# Mutating a nanobody against an HTH luxR-type domain

The target is an HTH luxR-type domain-containing protein from Actinomycetes.

Target sequence: MLSGEAGLSPKIQSRLLERFTEPVRPVPQPSEEAPDGLTARELEVLRRVAEGQSNPEIAGMLHVSTATVKTHINNLFAKAGLRDRAQAIHYAYRHGLAQPPGRPIT

Starting nanobody, numbered sequentially: QVQLQESGGGLVQAGGSLRLSCVASGRISSDDNMVWFRQAPGKERKFVAAITSGGTNYAESVKGRFTISRDNAKNTVHLQMNSLKPEDTAVYYCHSQNWDYGYDYWGKGTQVTVSS

Co-folded model of the target and the binder:
Amino acid sequence: MLSGEAGLSPKIQSRLLERFTEPVRPVPQPSEEAPDGLTARELEVLRRVAEGQSNPEIAGMLHVSTATVKTHINNLFAKAGLRDRAQAIHYAYRHGLAQPPGRPIT
Amino acid sequence: QVQLQESGGGLVQAGGSLRLSCVASGRISSDDNMVWFRQAPGKERKFVAAITSGGTNYAESVKGRFTISRDNAKNTVHLQMNSLKPEDTAVYYCHSQNWDYGYDYWGKGTQVTVSS
Repeated sequence: MLSGEAGLSPKIQSRLLERFTEPVRPVPQPSEEAPDGLTARELEVLRRVAEGQSNPEIAGMLHVSTATVKTHINNLFAKAGLRDRAQAIHYAYRHGLAQPPGRPIT
Repeated sequence: QVQLQESGGGLVQAGGSLRLSCVASGRISSDDNMVWFRQAPGKERKFVAAITSGGTNYAESVKGRFTISRDNAKNTVHLQMNSLKPEDTAVYYCHSQNWDYGYDYWGKGTQVTVSS
């Protein structure tokens, strides 16, 4: 049954398929391709921070404590030289880790 | 208002050691992240080492050779640099930040030059 997804526009479905059909991102190499040595977990937290998720939301999504999320944010912001979330968004764009706010859905 | 001042840079031969210091002129919270960055000529600034509430972190290229330490009583952060290589040549910047309150401070930098 195709229920649940029948309400998505073709553009939304196309963007979702693009995300699903892109290569599975490898565990981030802490070496030359990860900027500033960010780990896979730190990259995931950075993306969620850049999307505006709160620490409790990130903790729930990653099945960790809020203290653990705060530790990841402290470390990644220190490594990347970020003082706030606005800088985190700019950092993510500069390094190709996120796209600028794109087309709205529809 | 906080100002950061780096010192301890200079010219050293490959294999040598230097100890950088960063002294804050104002109060720094013990919760602030303290970070060293470096910038080689014509390159972007790159992370070197950090002390955060999560512990210490090092760029892969300096792991095992550099040690960051913090003396909160003296408002000072140190970077002990051992086994220096020519590719460590850069201006080293001290950075203090607290993302919860949305502030940061940068030092003016100190030159480290490692000759072959």

All structures here are computed, and every effect on binding is inferred from the modelled interface rather than measured.

## CDR2 and the loops beside it

The first step changes N to H at position 57 in the binder's CDR2, where the asparagine hydrogen-bonds to target N75 and rests against K79. The variant is predicted to bind more strongly than the starting nanobody, and it becomes the working design, the best so far. H57 keeps those contacts and also packs against N75, so its ring probably adds surface without sacrificing polarity.

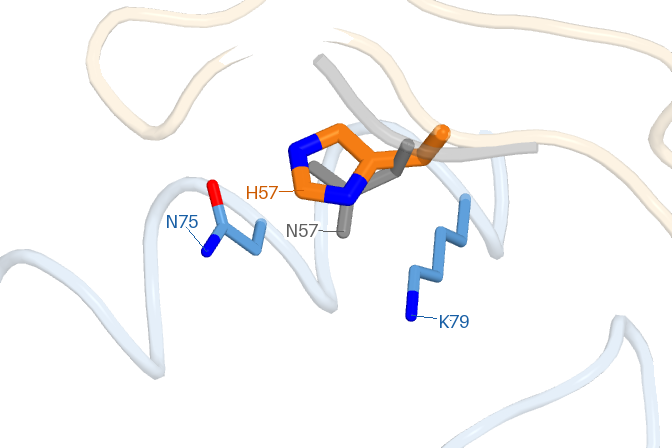
N to H at binder position 57 beside target N75 and K79, with the old side chain gray, the new one orange and target residues blue. Only one of the repeated predictions is pictured each time, with dashes for its possible hydrogen bonds; only those that persist from model to model count as bonds in the text.

The next step pairs S to G at position 53 with D to E at position 104. S53 hydrogen-bonds to target N74, and D104 forms a salt bridge with target R83. Predicted binding deteriorates. E104 keeps the bridge, but G53 makes no lasting contact, and binder N33 also loses a hydrogen bond to N74. A looser hold on N74 may be responsible, although the longer acid could contribute.

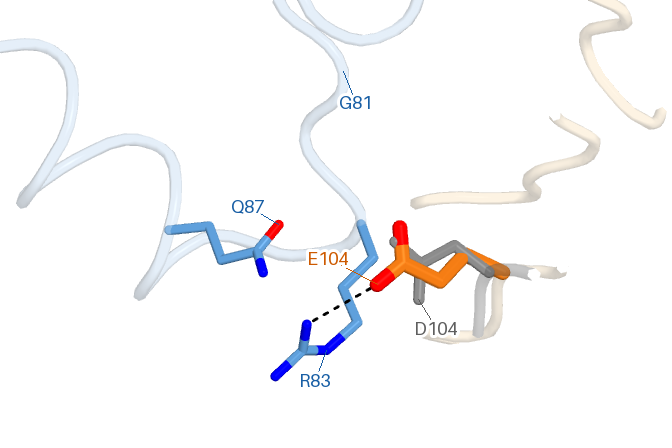
D to E at position 104, with target G81, R83 and Q87.

V to I at position 35 comes with D to Y at position 100. V35 lies against target A78, and D100 pairs with target K70 in the starting model. The computed effect is strongly unfavorable. The variant cannot be placed reliably, so crowding at A78 and a poorly accommodated tyrosine are both only conjectures.

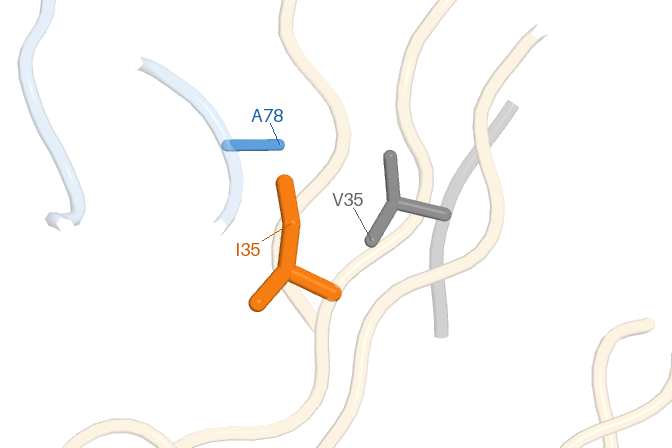
V to I at position 35, with target A78.

The binder is next changed by S to T at position 53, the partner of target N74, and G to E at position 102, which grazes target R83. What follows for predicted binding is no appreciable net effect, and the working design stays. T53 preserves the hydrogen bond, as its hydroxyl allows, while E102 lies against target D84 without gaining a salt bridge.

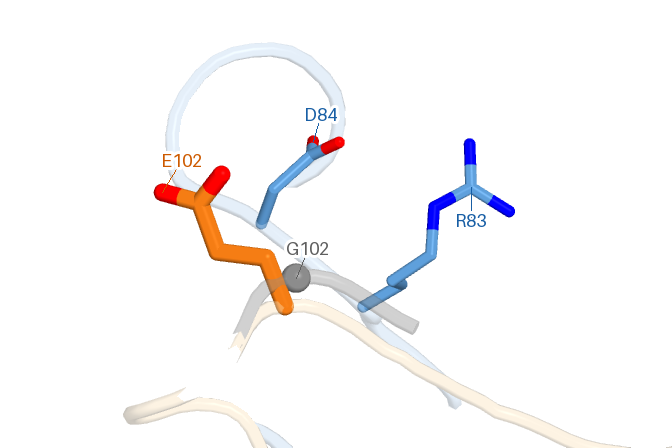
G to E at position 102, with target R83 and D84.

Another step combines G to D at position 54, at the fringe of target N75, with D to N at position 104, the partner of R83. This variant shows far poorer predicted binding. No dependable arrangement emerges. Asparagine lacks the charge for a salt bridge, but the new acid at 54 may also be at fault.

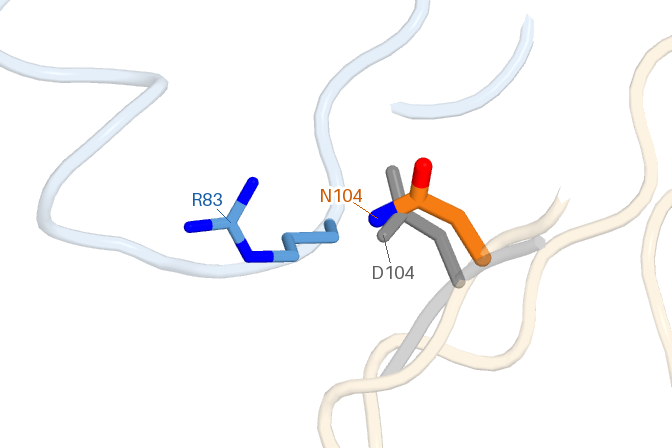
D to N at position 104, with target R83.

## Around target N74 and the adjoining backbone

Q to N at position 97 shortens a CDR3 side chain that hydrogen-bonds to the backbone of target F77 and L82. The variant is expected to bind more weakly than the working design. N97 only brushes these residues, A78 and G81, which suggests an amide held near the interface but too short to reach its partners.

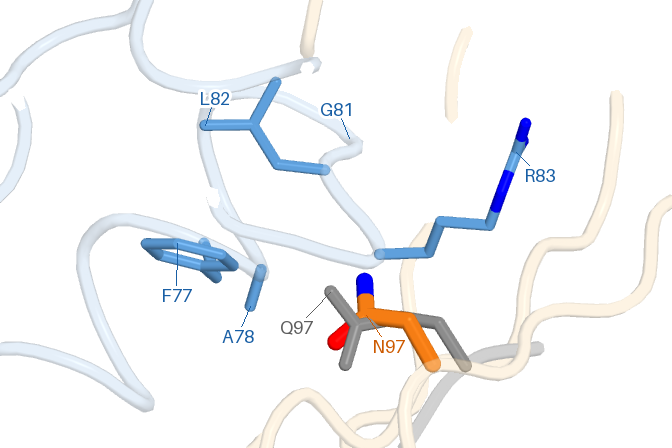
Q to N at position 97, with target F77, A78, G81, L82 and R83.

N to D at position 33 and S to D at position 53 replace residues that both hydrogen-bond to target N74. N33 also engages that residue's backbone and packs against A78. Predicted binding deteriorates sharply, and the complex is too uncertain to interpret. Charged aspartate side chains cannot donate hydrogen bonds and might repel each other around a shared partner.

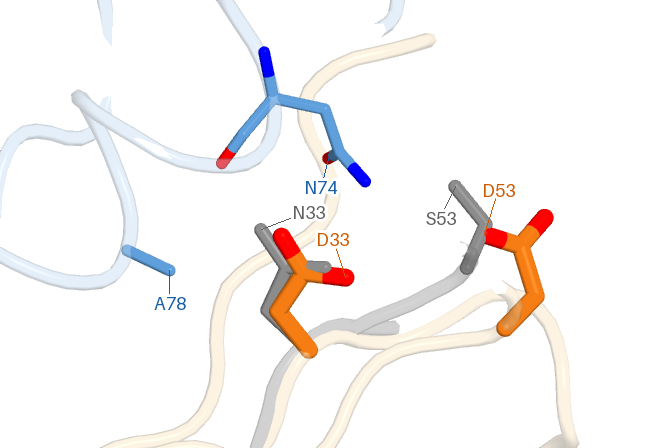
N to D at position 33 and S to D at position 53, laid onto the earlier design's pose, with target N74 and A78.

G to S at position 54, near target N75, accompanies Q to G at position 97, which removes the side chain bonded to the target backbone. The computed effect is favorable, and both mutations enter the working design. S54 hydrogen-bonds to N75, while G97 has no stable contact, and the bonds from binder S53 to N74 and H57 to N75 disappear. The contacts alone do not explain the gain. The new serine may compensate, or glycine may avoid the cost of an unsatisfied amide like N97.

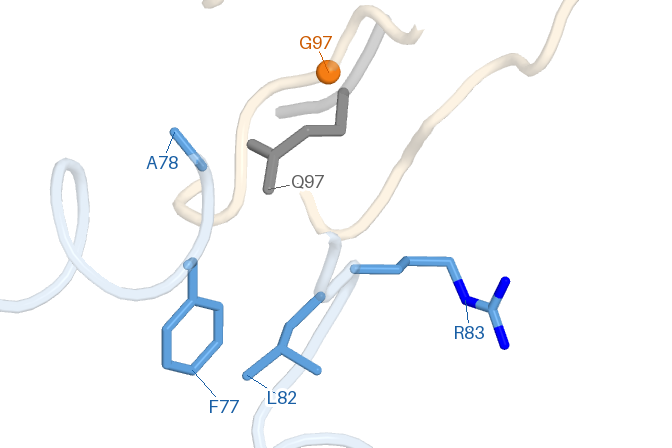
Q to G at position 97, with target F77, A78, L82 and R83.

## CDR3 and the target's basic residues

The binder is changed by D to Q at both positions 100 and 104. D100 by now has no persistent target contact, whereas D104 still pairs with target R83. What follows is a predicted impairment. The nanobody shifts, Q100 skims target K70, and binder H95 leaves target G81. Q104 lies against R83 without a salt bridge, making that lost charge the likelier cause.

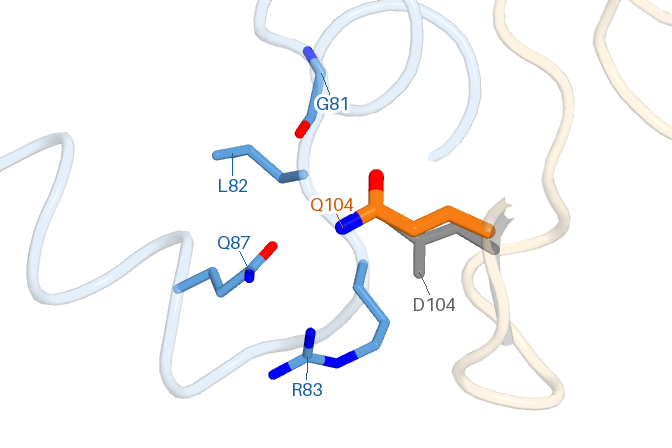
D to Q at position 104, with target G81, L82, R83 and Q87.

D to W at position 104 alters the partner of R83 alone. The variant shows much poorer predicted binding. W104 packs against target L82 and R83, but the binder moves and its W99 loses contact with target K70. Aromatic bulk apparently cannot substitute for a compact acid here.

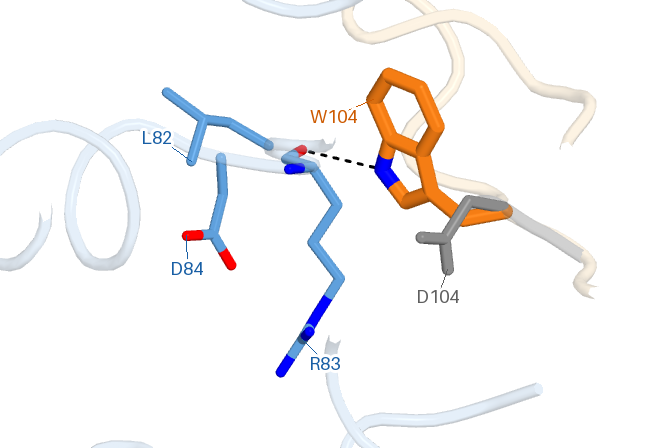
D to W at position 104, the old binder laid onto the new pose, with target L82, R83 and D84.

## The helical face from T71 to A78

N to I at position 33 is combined with S to R at position 53. N33 bonds to target N74 and lies against A78, while S53 now only grazes N74. The variant is predicted to bind far more weakly. Its placement is unresolved, but isoleucine cannot supply the amide's hydrogen bonding, and arginine may sit poorly near target K70.

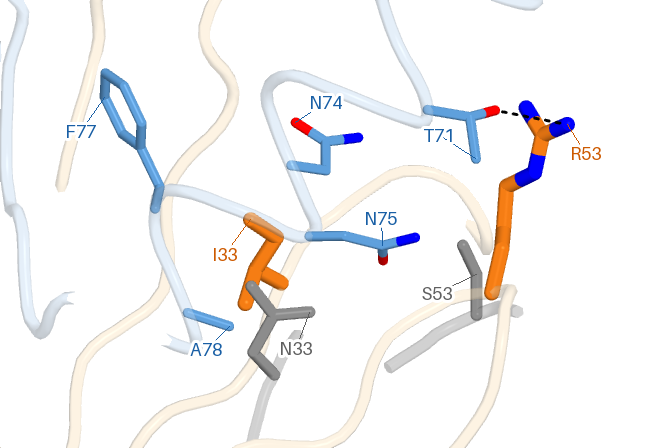
N to I at position 33 and S to R at position 53, with target T71, N74, N75, F77 and A78.

S to F at position 53 comes with D to Q at position 100, neither old residue having a firm target contact. Predicted binding improves, and the working design takes both mutations. F53 packs against target T71 and N74, while Q100 only skims K70. The ring covering the helix surface is the more plausible contributor, though it is not tested alone.

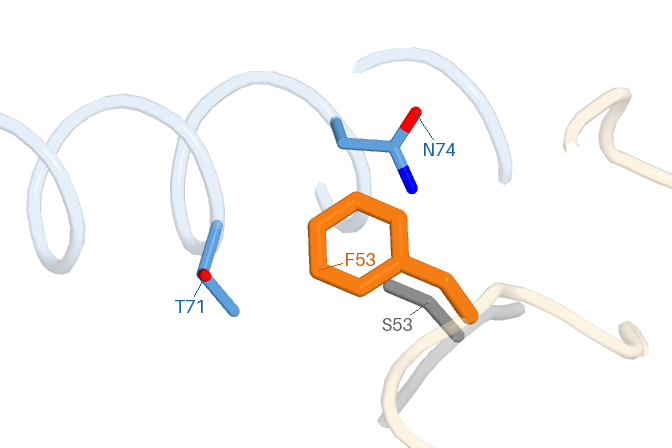
S to F at position 53, with target T71 and N74.

N to T at position 33 alters the contact with target N74 and A78, and G to Q at position 102 alters a residue at the edge of R83 and D84. The computed effect is strongly unfavorable. The binder is displaced, leaving T33 loosely beside target A86 and Q102 without a stable partner. Since position 102 earlier tolerated glutamate, loss of the N33 amide is the likelier reason.

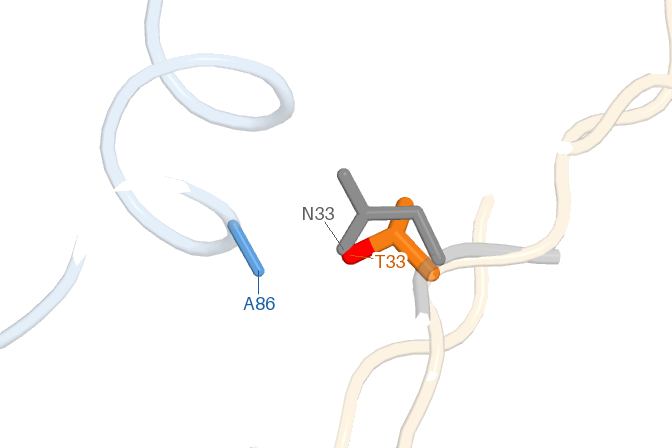
N to T at position 33, the old binder laid onto the new pose, with target A86.

The binder is changed by T to L at position 52, which hydrogen-bonds to target N75, and Q to E at position 100, lightly touching K70. Impaired binding is predicted to follow. L52 packs against N75 and A78, and E100 forms no salt bridge. Nonpolar contact seems an inadequate replacement for the hydroxyl, though the added charge may matter too.

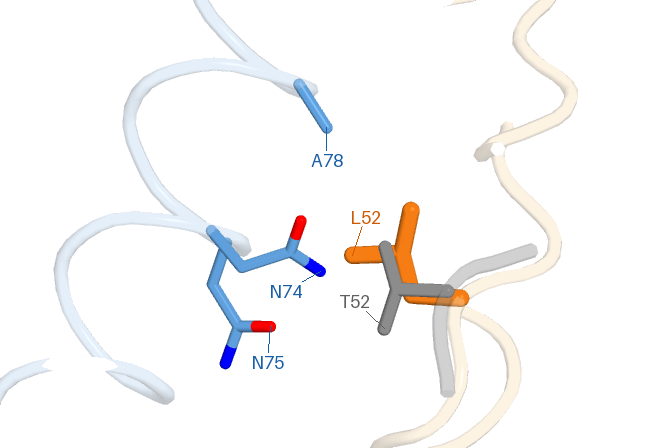
T to L at position 52, with target N74, N75 and A78.

V to I at position 35, against target A78, is now paired with F to G at position 53, against T71 and N74. The variant shows far poorer predicted binding. I35 still meets A78, whereas G53 hardly reaches N74. Losing the ring is a natural explanation, but I35 appears in an earlier large decline and may share the blame.

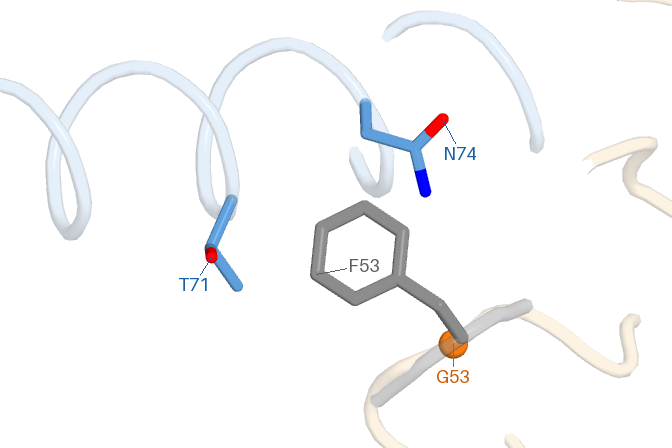
F to G at position 53, with target T71 and N74.

A to P at position 50 and Y to R at position 103 affect residues that lightly touch target A78 and R83, respectively. The variant is expected to bind much more weakly. No credible complex is obtained. Proline may distort the strand leading into CDR2, and arginine may repel R83.

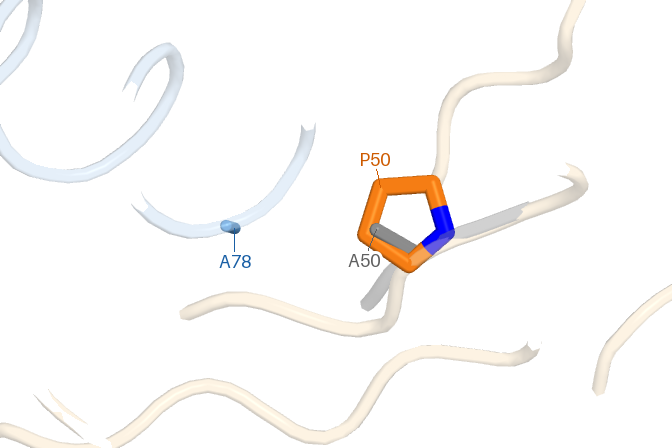
A to P at position 50, laid onto the earlier design's pose, with target A78.

## The assembled interface

The best design carries F53, S54, H57, G97 and Q100. It is predicted to bind far better than the starting nanobody, and its interface is modelled with confidence.

Final sequence: QVQLQESGGGLVQAGGSLRLSCVASGRISSDDNMVWFRQAPGKERKFVAAITFSGTHYAESVKGRFTISRDNAKNTVHLQMNSLKPEDTAVYYCHSGNWQYGYDYWGKGTQVTVSS

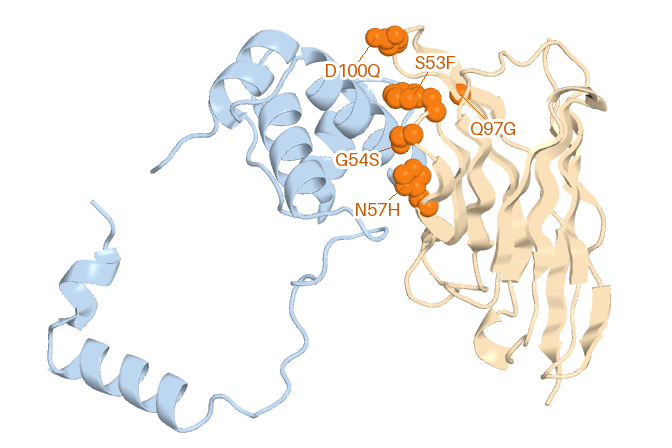
The whole final complex, with the target pale blue, the binder pale orange and side chains that differ from the start as orange spheres.

The predictions favor a binder that meets the target's helical asparagines with neutral polar groups: N33 for target N74, and T52 and S54 for target N75. Rings surround these bonds, with binder F53 on target T71 and N74, H57 on K79, and W99 along K70, I73, N74 and F77. Binder V35 covers target A78, while F37, F47 and H95 pack around the stretch from K79 to G81. Salt bridges join binder D104 to target R83 and binder E44 to target R94. Binder positions 37, 44, 47, 95 and 99 are never varied, so their importance is inferred from structure alone.

Position 104 appears to want aspartate, whereas position 100 needs no acid, and position 97 accepts glycine alongside S54. The predictions discourage tryptophan at 104 and asparagine at 97. On the less certain evidence of paired mutations, they also discourage replacing N33, enlarging V35, removing the hydroxyl at 52, placing glycine at 53 or charge at 53 or 54, and introducing proline at 50 or arginine at 103.